The binder covered a patch on L-dopachrome isomerase from Patellogastropoda (true limpets) formed mainly by two helices, where hydrophobic side chains lay among polar and charged ones. It was a nanobody, numbered here sequentially along its chain. All structures and outcomes were computed, and none was measured.

Target: MVNVCAVLKTNVHEKSIQKDFLSKFSDFLVTLTGADLKNITLELYTDVTMMRAGTTAPMLNIDFVHNSPQIDQTSKYEYANKITQFICIHLHIPEDRLQQKVDDELHYINNSQTKIHRTNRTW

Starting binder: QVQLVESGGGSVQAGGSLRLSCAASGSTSNILNMGWFRQAPGKEREGVAALNVVSGVTYYANSVKGRFTVSLDNAKNTVYLQMNSLKPEDTALYYCAAEGLEDFSSYPFGNFGYWGQGTQVTVSA

Backbone model:
């Protein structure tokens, strides 16, 4: 069963984000990953104090954590690209100011069978 | 722009099978979902089957579940519709369609913005 957790941190103001963004992003992730909606967790942090390349121009960091067997070392780039494009289109973040980490380590507290592999990547 | 070209339509007797193909070309990097719609004479166009081009996650109209299968050949940018156990009510003009990321709809078969010209499927009693 596929589980997905995505944490988005941005310096964009909450009022600049469409009210249905989280529900739309959830539905997008259902289509992209095949996860049931109940197994998707999203956190959106707006108005974060952030800087990259010496500027505070609009930017976003996303940590995408999953246990999908379909997202491996080769295919993860295509998934990351679609996720990046979705966020850039819908939140109006330039692609060169969006950073994505894709991690296939998803911890299950109180469950007996957790496969843990860490993947660190910076853009 | 994205071009979609269908093929594989034709005439078949009830109970028969047909396989439709749709080749996508052009600027395909923006495409999220591809699929098939159909329109019978005097009826509204309806969604038939679609899939996500990255994950292969599929969805089907209730009227075709178990009989039709949508699939993707990534190497050829080609989407297929395998239609089995065909019925006269499946007679329609079948369109290939694609949904881009900018028009993503939470509704199945919602905002498909790219369309082919259609291929006719005729099922005789």
């Amino acid at each position: 069963m596929v589980n997905v957790c995505a944490v988005l941190k941005t310096n964009v103001h909450e009022k600049s984000i469409q009210k249905d963004f989280l529900s739309k992003f959830s539905d997008f992730l259902v289509t992209l990953t095949g996860a049931d909606l109940k197994n998707i967790t999203l956190e959106l942090y707006t108005d974060v104090t952030m800087m990259r390349a010496g500027t505070t121009a609009p930017m976003l960091n996303i940590d995408f954590v999953h246990n999908s067997p379909q997202i491996d070392q080769t295919s993860k780039y295509e998934y990351a690209n679609k996720i990046t494009q979705f966020i850039c289109i819908h939140l109006h973040i330039p692609e060169d100011r969006l950073q994505q980490k894709v991690d296939d380590e998803l911890h299950y507290i109180n469950n007996s069978q957790t496969k843990i592999h860490r993947t660190n990547r910076t853009w | 722009q994205v071009q979609l070209v269908e093929s594989g339509g034709g005439s078949v007797q009830a109970g028969g099978s047909l396989r439709l193909s749709c080749a996508a070309s052009g600027s395909t990097s923006n495409i999220l979902n591809m699929g098939w719609f159909r329109q019978a004479p005097g009826k509204e166009r309806e969604g038939v089957a679609a899939l996500n081009v990255v994950s292969g996650v599929t969805y089907y109209a209730n009227s075709v579940k178990g009989r039709f299968t949508v699939s993707l050949d990534n190497a050829k940018n080609t989407v297929y519709l395998q239609m089995n156990s065909l019925k006269p009510e499946d007679t329609a003009l079948y369109y290939c369609a694609a949904e881009g990321l900018e028009d993503f709809s939470s509704y199945p078969f919602g905002n498909f913005g790219y369309w082919g010209q259609g291929t006719q499927v005729t099922v005789s009693a």

At the start, the binder's CDR1 hydrogen-bonded to target K82, CDR2 lay against target T31, L32 and Y79, and CDR3 reached target D27, F28 and F86.

## Design 1

S29→Y/L101→E was evaluated, and the result was a looser predicted binder than the starting design. Binder S29 had made a backbone hydrogen bond to target K82, while L101 in CDR3 had rested on target F28, Q85 and F86. The variant could not be placed reliably. A charge beside those aromatic rings may have been costly, as may the bulky tyrosine.

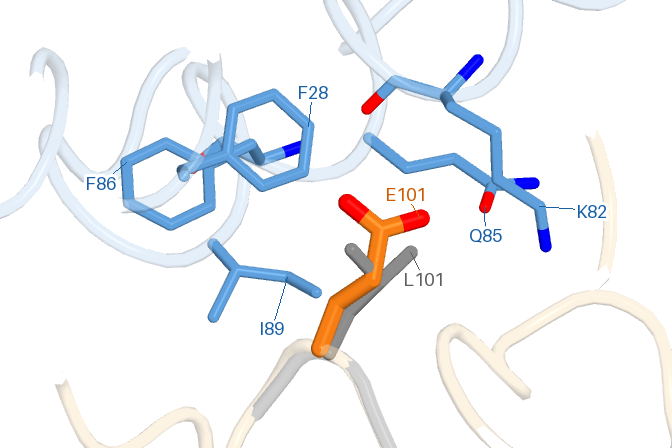
L101→E near target F28, Q85 and F86, with the old side chain gray, the new one orange and target residues blue. Only one of the repeated predictions is pictured each time, with dashes for its possible hydrogen bonds; a bond that most other predictions lack is treated as absent in the text.

## Design 2

N33→Q/N52→G appeared to impair modelled binding severely. Binder N33 in CDR1 had grazed target T31, and N52 in CDR2 had both packed against it and hydrogen-bonded to its backbone. No dependable pose emerged. Glycine could supply neither side-chain interaction, though the longer glutamine may also have mattered.

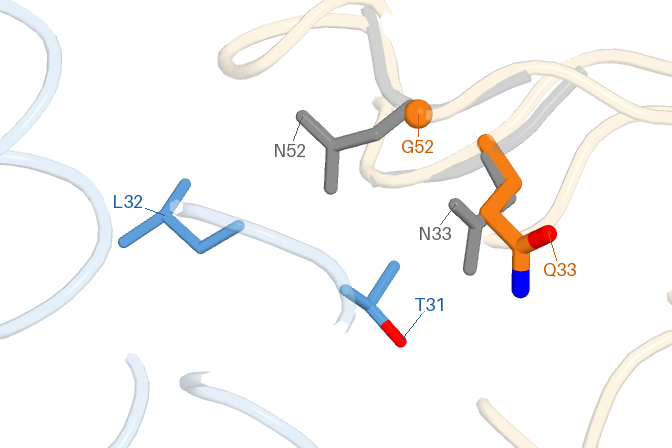
N52→G and N33→Q beside target T31 and L32.

## Design 3

The N52→H/S106→D variant's predicted binding fell far below the starting design's, and its position was uncertain. Binder S106 in CDR3 had hydrogen-bonded to target D27, so aspartate risked putting two negative charges together. Histidine may also have fitted poorly against target T31.

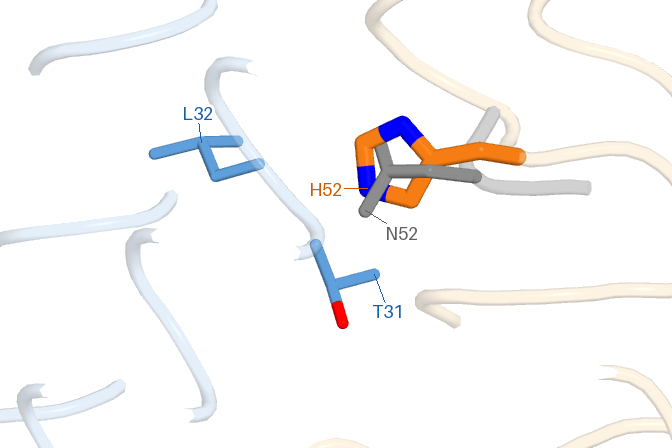
N52→H beside target T31 and L32.

## Design 4

The binder with N52→L/E99→Q/F104→E/S106→A was expected to bind more avidly than the starting design, and became the best design so far. Binder L52 kept the packing on target T31 without the hydrogen bond, and Q99 brushed the same residue. In CDR3, E104 gave up phenylalanine's contacts with target D27, F28 and F86 and only skimmed K24, while A106 let go of D27.

Binder L32 gained packing on target T31 and K82, and S55 moved from target L32 and Y79 to T33. Nonpolar packing around T31's methyl group may have helped, but with so much lost, the contacts did not fully explain the gain.

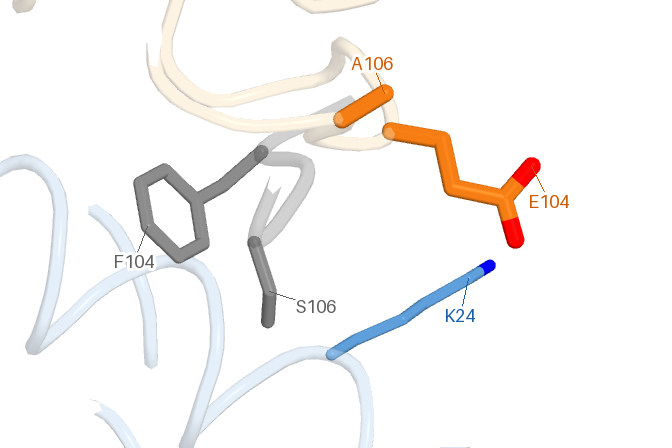
F104→E and S106→A, with target K24.

## Design 5

N30→F/S55→D was introduced, and predicted binding declined sharply from design 4. Binder N30 in CDR1 had just reached target Q85, and S55 in CDR2 had sat against target T33. The complex was not reliably resolved. Serine's spot may have been too snug for a larger, charged group, although phenylalanine could also have been responsible.

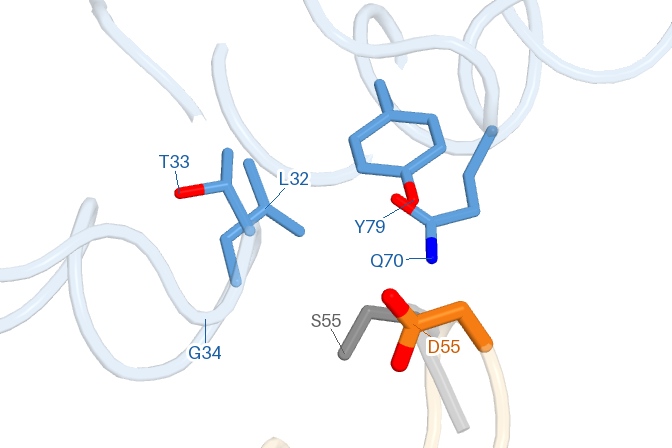
S55→D among target L32, T33, G34 and Y79.

## Design 6

The S55→Y/S105→R variant bound much worse than design 4 in the prediction. Binder S105 in CDR3 had lain against target D27 and hydrogen-bonded to T31. Arginine might in principle have paired with D27, but no convincing pose appeared. Both replacements put large side chains where serines had sat close to the target, which suggested crowding.

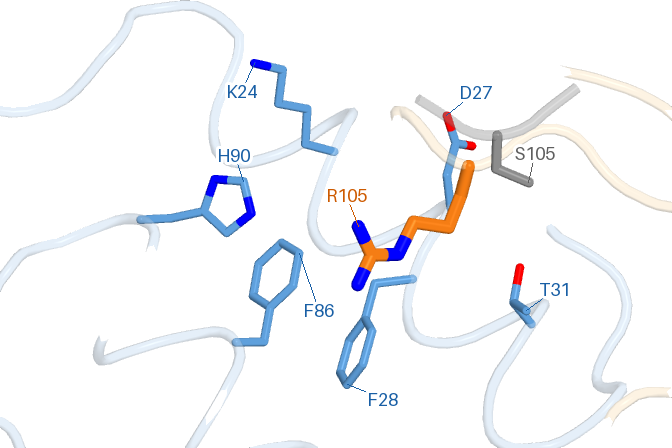
S105→R near target D27, F28 and T31.

## Design 7

L101→S/E104→Y gave a tighter predicted binder than design 4, and both replacements were carried forward. Binder S101 abandoned leucine's packing on target F28, Q85, F86 and I89, along with a backbone hydrogen bond to H90. Y104, however, settled against target F28, T31 and F86, where glutamate had made no such contacts.

Binder S105 also gained a backbone hydrogen bond to target T31, and A106 reached target L37. An aromatic ring plausibly suited the two phenylalanines, and the smaller residue at 101 may have made room for it.

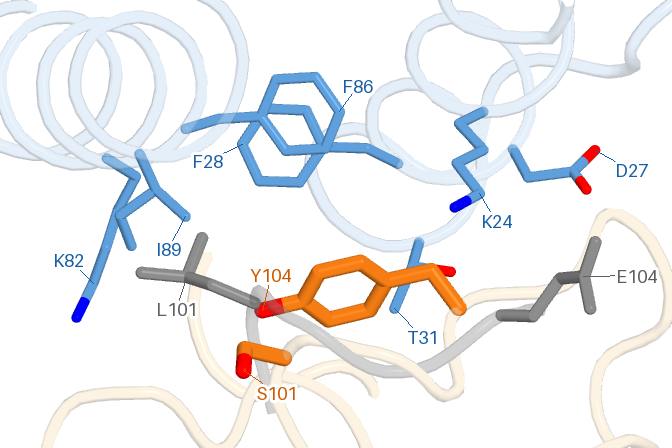
L101→S and E104→Y near target F28, T31, F86 and I89.

## Design 8

L32→Q/V57→A/E102→S/S105→K appeared to weaken modelled binding greatly relative to design 7, leaving no trustworthy pose. Binder L32 in CDR1 had packed on target F28 and K82, a surface probably less welcoming to polar glutamine. Lysine added bulk where binder S105 had bonded to target T31. Binder V57 had been peripheral and E102 had lacked a stable contact, but neither could be ruled out.

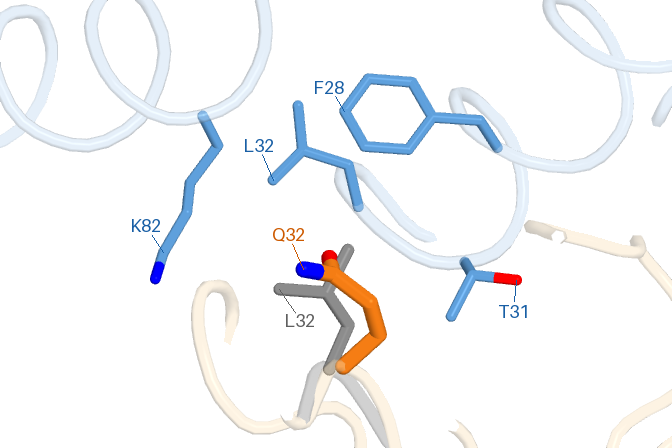
Binder L32→Q against target F28, T31 and K82.

## Design 9

The S29→P/S55→G variant's computed binding trailed design 7 by a wide margin, and its placement was unreliable. Proline could have distorted the backbone through which binder S29 bonded to target K82. Glycine removed the side chain lying against target T33, so shrinking position 55 offered no evident remedy.

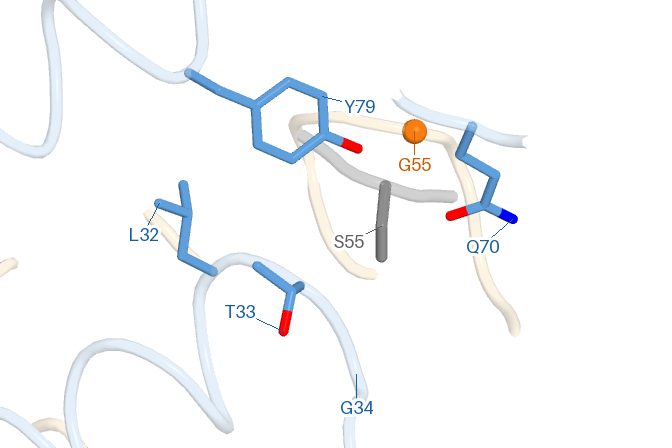
S55→G near target L32, T33 and G34.

## Design 10

The binder with N30→A/V53→T was expected to bind more avidly than design 7, and took over as the best design so far. Binder A30 lost asparagine's marginal contact with target Q85, and position 53 in CDR2 had no lasting contact before or after. The contacts did not explain the gain, which may have come from loop shape.

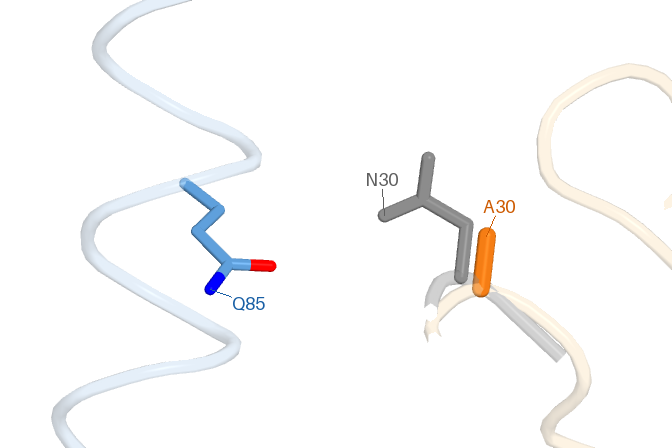
N30→A beside target Q85.

## Design 11

V57→I/Y104→F/A106→S/P108→G was introduced, and predicted binding dropped steeply from design 10. Binder I57 grazed target T33 and G34 as valine had, and F104 touched more target residues than tyrosine, adding D27 and F86. But the binder shifted: S106 lost alanine's contact with target L37, S105 lost its backbone bond to T31, and S55 left T33. Position 108 made no steady contact, yet swapping rigid proline for glycine may have loosened CDR3.

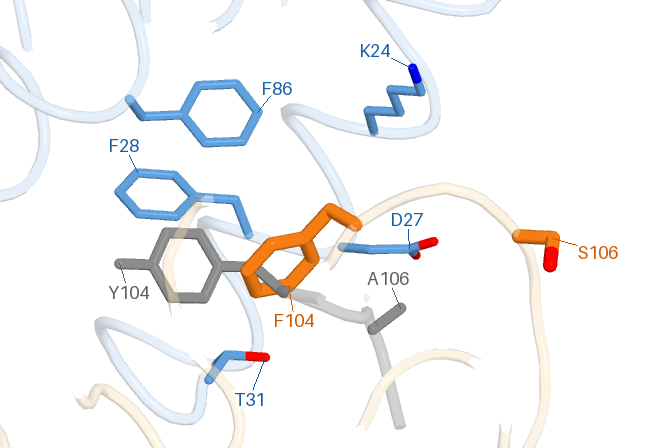
Y104→F and A106→S, with target D27, F28, T31 and F86.

## Design 12

The L32→I/A106→G variant was modelled as binding far worse than design 10. Binder I32 kept leucine's partners, target F28, T31 and K82. G106 lost the contact with target L37, and binder S105's backbone bond to T31 disappeared again. Alanine's methyl group may have steadied this stretch of CDR3, though isoleucine's different branching could also have hurt.

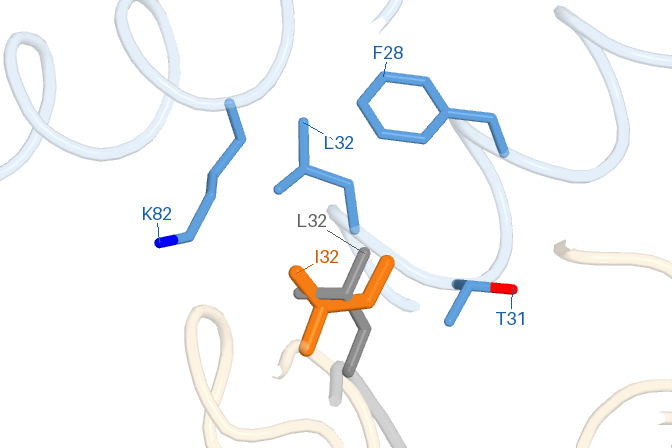
Binder L32→I against target F28, T31 and K82.

## Design 13

N33→T/S55→I produced a much looser predicted binder than design 10, with no settled pose. The replacements put branched side chains where binder N33 had skimmed target T31 and S55 had met target T33. Either may have fitted poorly so close to the helix.

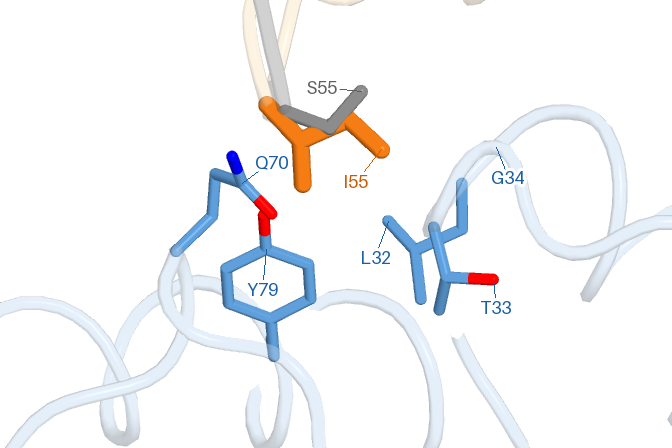
S55→I near target L32, T33 and Y79.

## Design 14

L32→K/S55→T/Y104→G/S105→P appeared to damage modelled binding badly compared with design 10, and the binder could not be positioned with confidence. Lysine brought a positive charge near target K82, glycine removed the ring on target F28, and proline constrained the backbone that had bonded to target T31. These liabilities obscured the effect of the milder threonine at 55.

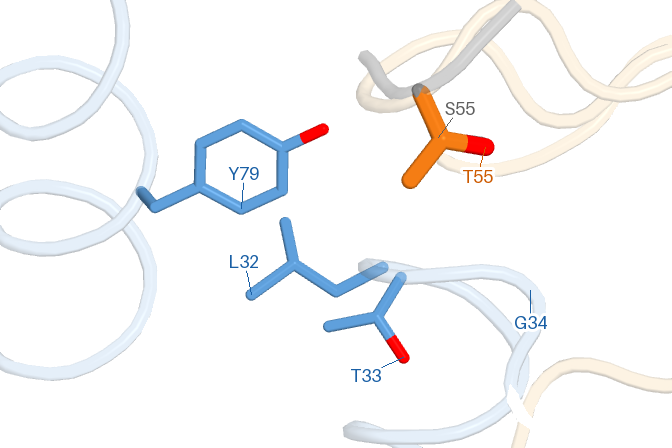
S55→T near target L32, T33 and G34.

## Design 15

The N33→F/S105→D variant's predicted binding fell far short of design 10. Binder F33 packed on target T31 more fully than asparagine had, but D105 lost the backbone bond to T31 and only brushed target F28. The binder shifted, separating its L32, V54 and S55 from target T31, L32 and T33, respectively. The new ring may have displaced it, or target D27 may have repelled the aspartate.

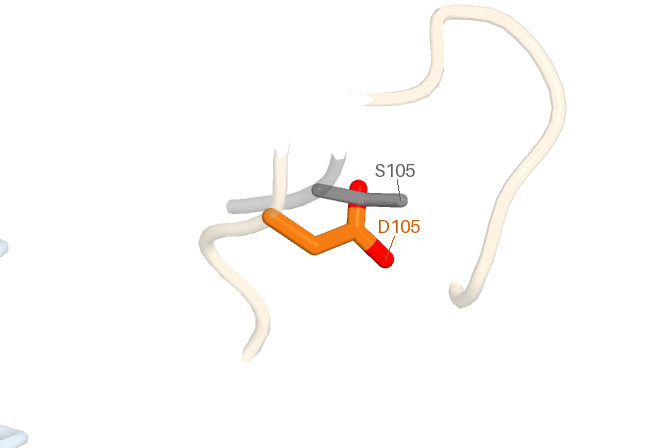
The binder's S105→D replacement.

## What the target wants

Design 10 was the best overall, with far better predicted binding than the start and a confidently modelled interface. It carried N30→A/N52→L/V53→T/E99→Q/L101→S/F104→Y/S106→A.

Final binder: QVQLVESGGGSVQAGGSLRLSCAASGSTSAILNMGWFRQAPGKEREGVAALLTVSGVTYYANSVKGRFTVSLDNAKNTVYLQMNSLKPEDTALYYCAAQGSEDYSAYPFGNFGYWGQGTQVTVSA

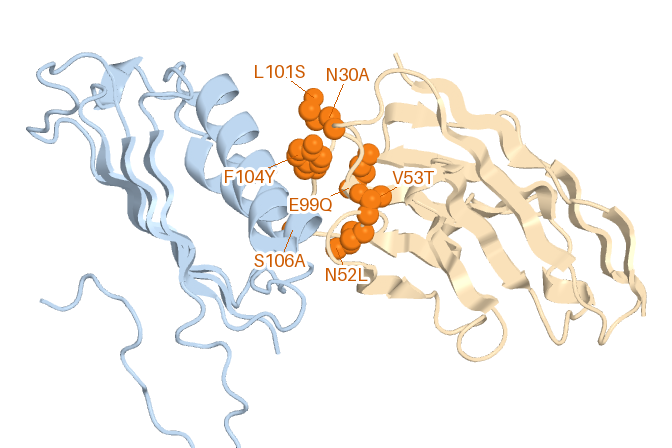
The final complex, with the target pale blue, the binder pale orange and side chains that differ from the start as orange spheres.

The predictions favored hydrophobic and aromatic packing around target F28 and T31, supplied by binder L32, L52 and Y104, with V54 against target L32, E78, Y79 and K82. Small binder residues completed the fit: S29 and S105 made backbone hydrogen bonds to target K82 and T31, S55 met target T33, and A106 met target L37.

They disfavored variants that replaced binder L32, N33 or S55, put bulk, charge or proline at 105, or gave up alanine at 106. Every replacement came with others, so these preferences remain inferences. Extra contacts at one position were not enough when the contacts around target T31 came apart.